A tyrosine on a loop of the target, a DUF6197 family protein from Devosiaceae, lies where all three heavy-chain CDRs of an antibody Fv meet. The light chain reaches across to a neighboring acidic helix.

Target: MMATVRENLIAAKALIDTPEKWGKGAYEPSPGCFCILGALFEASGRQTAYGAPYDAIERQLPWGNKSGIVKFNDAPETTHADIMALFDRAIAAQVEA

Starting design: VH: QVQLVQSGAEVKKPGASVKVSCKASGYAFKYEISGWFRQAPGQGLEWIGDIFAKYGSTNYNEIFKGKATMTADTSTNTAYMELSSLRSEDTAVYYCSRINHGGIADYWGQGTLVTVSS VL: DIQMTQRPDSLSASVGDRVTMSCKSSQSIDTPNGGDSFLTWYQQKPGQPPKLLIYWADDRYSGVPDRFSGSGSGTDFTFTISSLQPEDIATYYCQNHYRGIYTFGQGTKVEIK

Predicted structure:
């Protein structure tokens, strides 16, 4: 049984749902701490960070951001709250799919 | 200082196997992806696959599935790539690289020449 | 797989010249929101591994001289050396990693007249 896009996004969000579990500069910058792509990779069963969940997050990046997920995640101004809001928008876009 | 040091050149006969090593230093190898590429004499570059050291998770170029086997040893910070059933067209320089979280191969080993001749 | 085609195969120019080369992909390699492209440029000198110059189509890697630049999106990409130097003799490769699958162009060889 394959997890839905929504289920994968919820699982990935849960992996980084506190500031201490989220990080910059690597998939897993410290043990148990993930960037967005690291969380997506982990939630995929360690298969890939790319695919429909990745696309769903990409569609919700702020307007005017010329950088993809990696540059947004790593930008000095990006906060954990920004990351949580991004996941919430992506999950909401998957409503009852 | 990031370094990737590969094992020495190999000469093999058709049908044999070869295992190339890539010892990493200067970064957290366990938490990074190692890529493998090759370049036949006078030719361009070709991706073989990559491996996430901590989990052993692999992603192979379809044409190398069943021919290449990648492993990683986090206790020695060493990635390995084994190529089986060698043919003369497998003659190439084999490179390892670090692939960062953006999918960019930013550091490369010095290369390992594998020559396959009868 | 996405095919990458480079033009020209080789070129010859004088020191100080502006040099450009192109890279075309068989399909778009942009991110889904169109904000970036999965396109990398490498320099390779004989007997050496590839050296990263440009990533995400137009971002210069740390320590790379500013005479090297990239541009483009979708399927059409350009690499430029604004003022060719003797040490820039090399073959230049473009590469995409769209969806984690890596393919390279055949290379553009740059020589000094």
């Amino acid at each position: 049984m394959m997890a839905t896009v929504r289920e994968n996004l919820i699982a990935a969000k849960a992996l980084i749902d506190t500031p201490e579990k989220w990080g910059k500069g690597a998939y897993e910058p410290s043990p148990g701490c993930f960037c967005i792509l690291g969380a997506l990779f982990e939630a995929s069963g360690r298969q890939t960070a790319y695919g429909a969940p990745y696309d769903a997050i990409e569609r919700q990046l702020p307007w005017g951001n010329k950088s993809g997920i990696v540059k947004f995640n790593d930008a000095p101004e990006t906060t954990h709250a920004d990351i949580m809001a991004l996941f919430d928008r992506a999950i909401a876009a998957q409503v009852e799919a | 200082q990031v370094q990737l040091v590969q094992s020495g050149a190999e000469v093999k006969k058709p049908g044999a196997s070869v295992k190339v090593s890539c010892k990493a230093s200067g970064y957290a190898f366990k938490y990074e992806i190692s890529g493998w590429f090759r370049q036949a004499p006078g030719q361009g570059l070709e991706w073989i696959g990559d491996i996430f050291a901590k989990y052993g998770s692999t992603n192979y170029n379809e044409i190398f599935k069943g021919k290449a086997t990648m492993t990683a040893d986090t206790s020695t910070n060493t990635a390995y790539m084994e190529l089986s059933s060698l043919r003369s067209e497998d003659t190439a320089v084999y490179y390892c690289s670090r692939i960062n979280h953006g999918g960019i191969a930013d550091y490369w080993g010095q290369g390992t020449l594998v020559t396959v001749s009868s | 797989d996405i095919q990458m085609t480079q033009r020209p195969d080789s070129l010859s120019a004088s020191v100080g010249d502006r040099v450009t080369m192109s890279c075309k992909s068989s399909q778009s390699i942009d991110t889904p929101n169109g904000g970036d492209s999965f396109l990398t440029w490498y320099q390779q000198k004989p007997g050496q591994p590839p050296k990263l110059l440009i990533y995400w189509a137009d971002d210069r890697y740390s320590g790379v001289p500013d005479r090297f630049s990239g541009s483009g999106s979708g399927t059409d990409f350009t690499f430029t050396i604004s003022s060719l130097q003797p040490e820039d003799i090399a073959t230049y490769y473009c590469q995409n990693h769209y969806r984690g699958i890596y393919t390279f162009g055949q290379g553009t060889k740059v020589e000094i007249k």

All structures and binding effects here are a prediction model's estimates, not measurements. Numbering is sequential along each chain; antibody residues are marked VH or VL, and unmarked residues belong to the target.

Swapping in VL p.Thr31Asn and p.Pro32Ile is predicted to give a stronger binder than the starting design. VL Asn31 rests against Glu58, as the threonine does. VL Ile32 trades contact with Tyr54 for Arg59 and makes a backbone hydrogen bond to Glu58, plausibly because it has the amide hydrogen that proline lacks. VL Arg99 also gains a salt bridge to Glu58. Both mutations carry forward, their separate contributions unresolved.

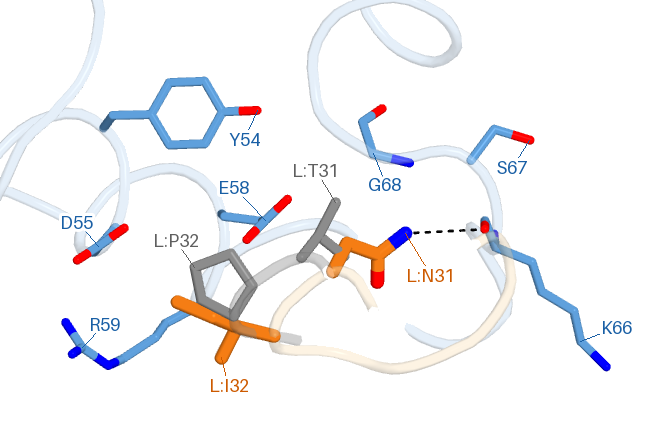
VL p.Thr31Asn and p.Pro32Ile near Asp55, Glu58 and Arg59, with old side chains gray, new ones orange and target residues blue. In every panel, a dashed line is a polar contact in that particular model; only those that persist from model to model count as bonds in the text.

For the variant carrying VH p.Ser57Val with VL p.Asn31Arg and p.Asn33Tyr, predicted association is strongly disfavored relative to the best design so far. Before the change, VH Ser57 touches Phe41 and hydrogen-bonds to the Arg46 backbone, VL Asn31 meets Glu58, and VL Asn33 only grazes the target. Afterward the complex cannot be placed reliably, so no single mutation can be blamed.

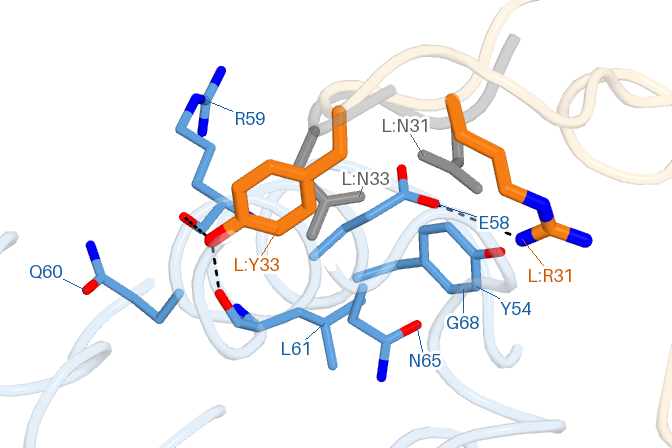
VL p.Asn31Arg and p.Asn33Tyr near Glu58, Leu61 and Asn65.

In this model, VL p.Ile32Arg with p.Asn33Met appears to leave the antibody worse at binding. VL Arg32 keeps the backbone bond to Glu58 but loses isoleucine's packing against Asp55 and Arg59. VL Met33 reaches Arg59, Leu61 and Trp63, apparently without compensating.

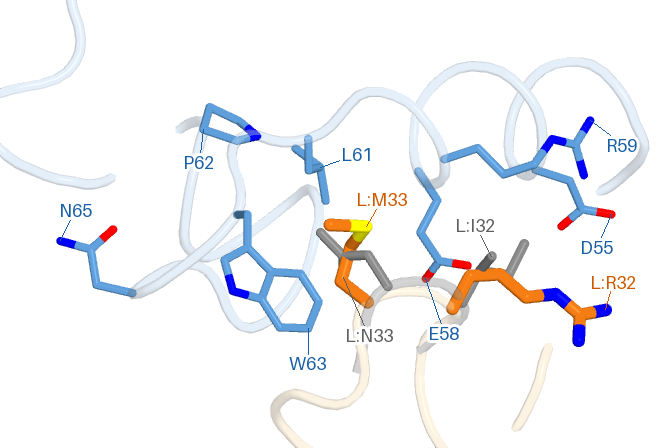
VL p.Ile32Arg and p.Asn33Met near Glu58, Arg59, Leu61 and Trp63.

For the VH p.Tyr55Ala variant, predicted affinity declines sharply. The tyrosine lies against Phe41 and Arg46 and hydrogen-bonds to Glu28 and Glu42. A methyl group can replace neither ring nor hydroxyl, which may be why no dependable binding geometry emerges.

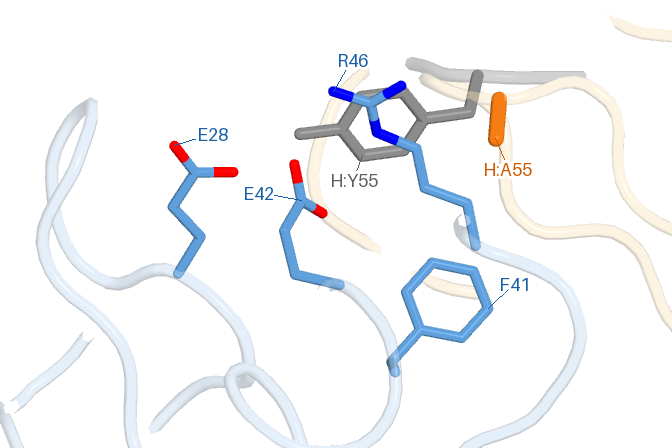
VH p.Tyr55Ala near Glu28, Phe41, Glu42 and Arg46.

Once VH p.Ser57Trp is made, the modelled interaction is severely undermined. The fit of the complex becomes uncertain, suggesting that the space serine occupies beside Phe41 and Arg46 cannot take an indole.

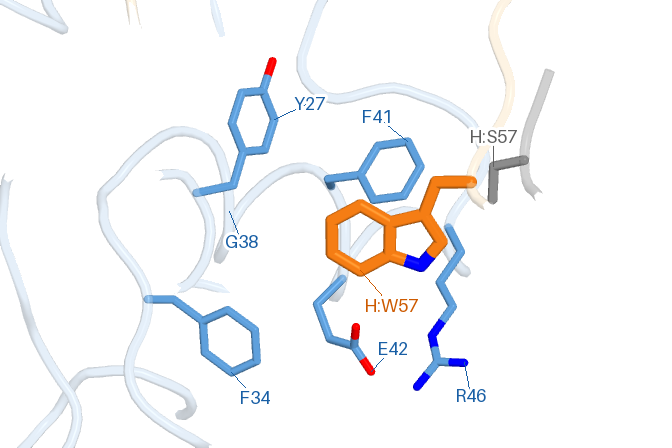
VH p.Ser57Trp near Phe41, Glu42 and Arg46.

VH p.Ser57Asn pushes predicted binding steeply downward. Asparagine still touches Phe41 but loses serine's hydrogen bond to the Arg46 backbone. Even this modest increase in size may fit poorly here.

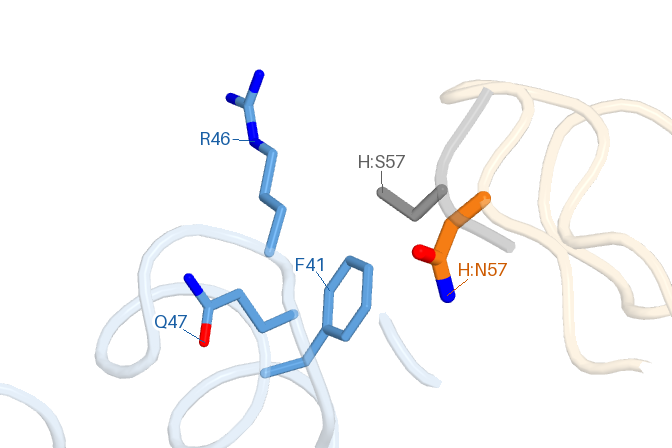
VH p.Ser57Asn near Phe41, Arg46 and Gln47.

Introducing VH p.Tyr31Lys and p.Tyr55His with VL p.Phe38Lys is expected to give a weaker binder. VH Lys31 retains contact with Glu28, and VL Lys38 replaces a glancing contact with packing on Tyr54 and a salt bridge to Glu58. However, VH His55 holds only Glu42, while VH Phe52 leaves Tyr27 and Phe41 for Arg46. The lost aromatic packing may outweigh the new charge pairing.

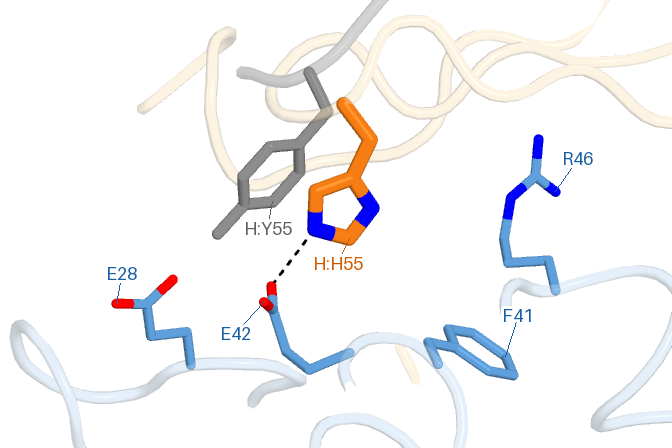
VH p.Tyr55His near Glu28, Phe41, Glu42 and Arg46.

With VH p.Tyr55Phe, computed association is disfavored relative to the best design so far. The ring still lies against Phe41 and Arg46, but the hydrogen bonds to Glu28 and Glu42 vanish with the hydroxyl. The loss is milder than with alanine, suggesting that ring and hydroxyl both contribute.

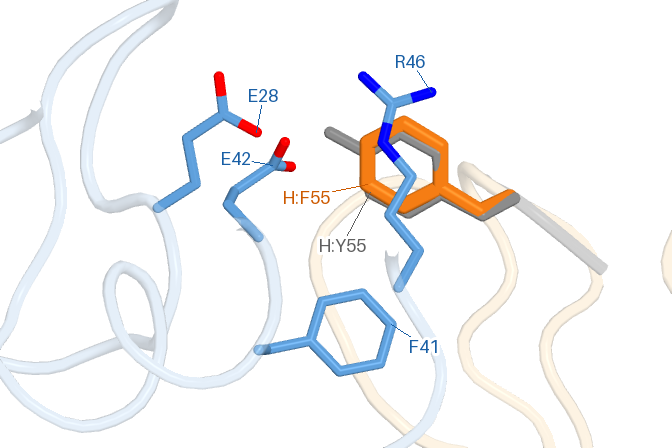
VH p.Tyr55Phe near Glu28, Phe41, Glu42 and Arg46.

In the model, VH p.Tyr31Asp with p.Ser57Tyr appears to make binding far worse. No trustworthy arrangement is found. Aspartate would put a negative charge where VH Tyr31 touches Glu28, and tyrosine could crowd the serine's place beside Phe41; either might be responsible.

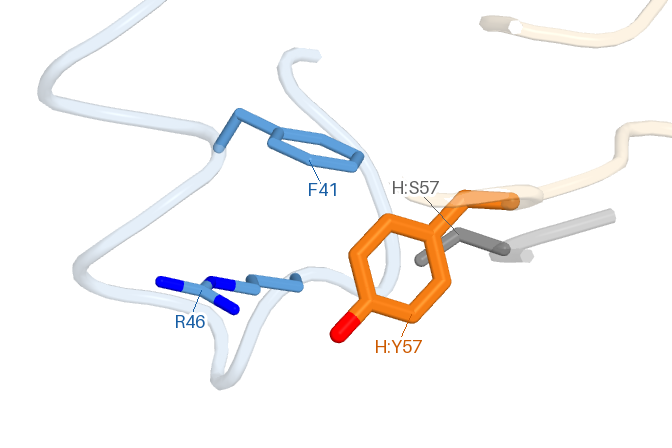
VH p.Ser57Tyr near Phe41 and Arg46.

For the variant combining VH p.Ser57Asn with VL p.Asn31Ser and p.His97Asp, predicted affinity declines. VH Asn57 now hydrogen-bonds to the backbone of Gln47, replacing serine's bond to Arg46. VL Ser31 stays against Glu58, and VL position 97 has no stable contact before or after. The decline is smaller than with VH Asn57 alone, perhaps owing to the Gln47 bond or a new one from VL Asn33 to the Arg59 backbone.

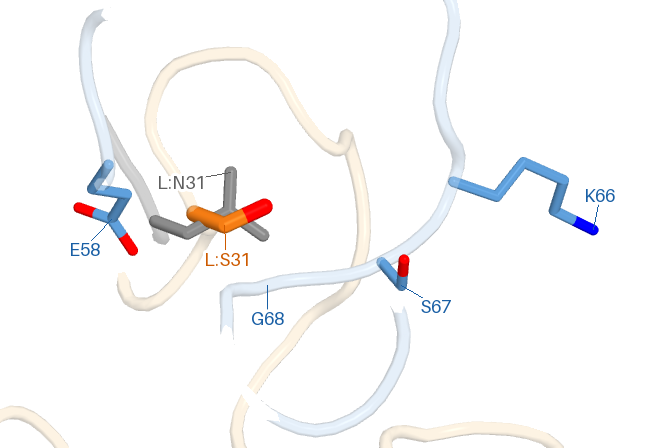
VL p.Asn31Ser near Glu58, Lys66, Ser67 and Gly68.

Once VL p.Trp56Asn and p.Arg99Asn are made, the predicted interaction is badly undermined. VL Trp56 covers Val70 and Lys71, while VL Arg99 lies against Tyr50 and Tyr54 and forms salt bridges with Asp55 and Glu58. The short, neutral asparagines merely brush Lys71 and Tyr50, so both patches are largely lost.

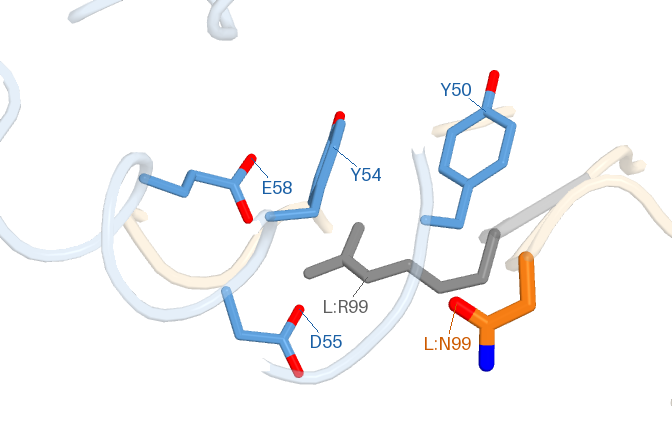
VL p.Arg99Asn near Tyr50, Tyr54, Asp55 and Glu58.

Together, VH p.Ser57Ala with VL p.Ile32Pro and p.Phe38Trp push predicted binding upward. VH Ala57 gives up the Arg46 hydrogen bond but nestles against Phe41 and Gln47, suggesting that small size matters more here than the hydroxyl. VL Trp38 packs against Tyr50 and Tyr54, where phenylalanine makes little contact. VL Pro32 keeps only its packing on Glu58, and VH Tyr55 loses its bond to Glu28. All three mutations enter the best design so far, with the credit undivided.

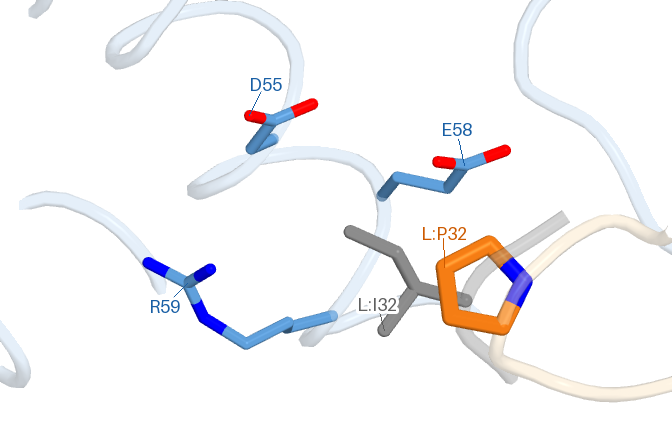
VL p.Ile32Pro near Asp55, Glu58 and Arg59.

Swapping in VL p.Pro32Ile on this background is predicted to give a stronger binder. Isoleucine regains contact with Asp55 and Arg59 and the backbone bond to Glu58, although some hydrogen bonds shift elsewhere. Made alone, this mutation shows isoleucine to be preferred and implies that the preceding gain comes from VH Ala57, VL Trp38 or both. It carries forward.

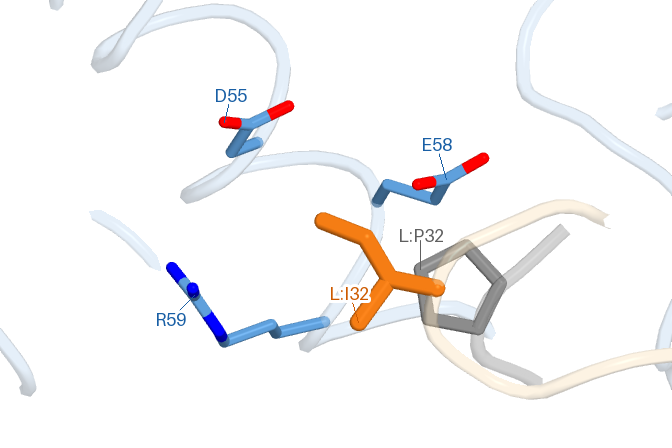
VL p.Pro32Ile near Asp55, Glu58 and Arg59.

For the variant carrying VL p.Arg99Thr, modelled association is disfavored relative to the best design so far. Threonine only skims Tyr50, losing the packing on Tyr54 and the salt bridges to Asp55 and Glu58. Like asparagine, it seems to lack the reach and charge this patch calls for.

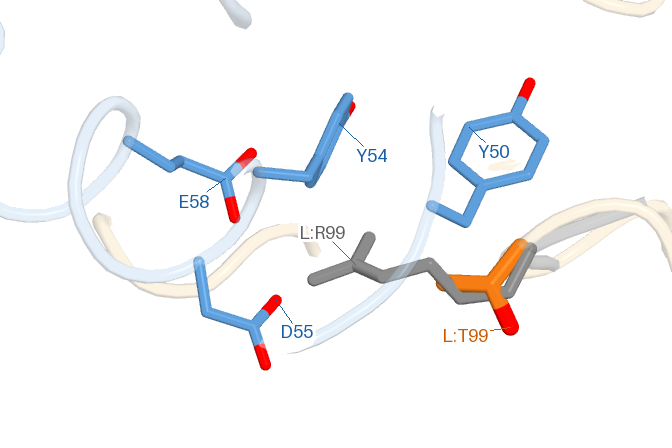
VL p.Arg99Thr near Tyr50, Tyr54, Asp55 and Glu58.

In this model, VH p.His101Ile with VL p.Asn31Gln appears to leave the antibody much worse at binding. VH Ile101 keeps histidine's contacts with Gly25, Ala26, Tyr27 and Val70 and adds Leu37, but cannot hydrogen-bond to Asp74. VL Gln31 still meets Glu58. Losing the Asp74 bond is the likelier cause, though neither mutation is tested alone.

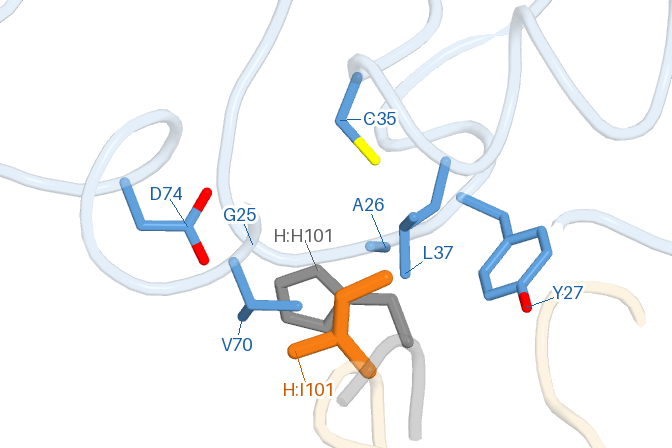
VH p.His101Ile near Tyr27, Leu37, Val70 and Asp74.

The best design overall carries VH p.Ser57Ala and VL p.Thr31Asn, p.Pro32Ile and p.Phe38Trp. It is predicted to bind far better than the starting design, with a confidently modelled interface.

Final design: VH: QVQLVQSGAEVKKPGASVKVSCKASGYAFKYEISGWFRQAPGQGLEWIGDIFAKYGATNYNEIFKGKATMTADTSTNTAYMELSSLRSEDTAVYYCSRINHGGIADYWGQGTLVTVSS VL: DIQMTQRPDSLSASVGDRVTMSCKSSQSIDNINGGDSWLTWYQQKPGQPPKLLIYWADDRYSGVPDRFSGSGSGTDFTFTISSLQPEDIATYYCQNHYRGIYTFGQGTKVEIK

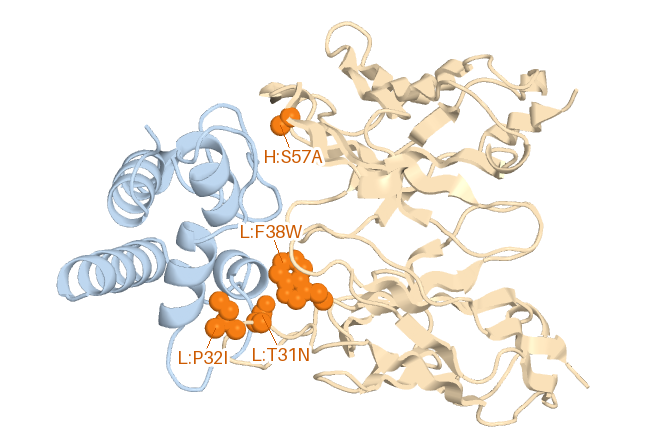
The final complex, with the target pale blue, the antibody pale orange and side chains that differ from the start as orange spheres.

Around Phe41, the predictions favor tyrosine at VH 55, supplying a ring for packing and a hydroxyl for Glu42, beside a very small residue at VH 57. Along the acidic helix they favor isoleucine at VL 32 and arginine at VL 99, whose long, positive side chain serves Tyr50, Tyr54, Asp55 and Glu58 together. On evidence from combined mutations, they also favor tryptophans at VL 38 and VL 56 and a hydrogen-bonding histidine at VH 101 facing Asp74. VH Ile33 and VH Phe52 against Tyr27, and the salt bridges from VH Lys54 to Glu28 and VL Asp59 to Lys71, support the final interface but remain untested by mutation. The changes to avoid are anything larger than serine at VH 57, loss of the ring or hydroxyl at VH 55, and short, neutral side chains at VL 99.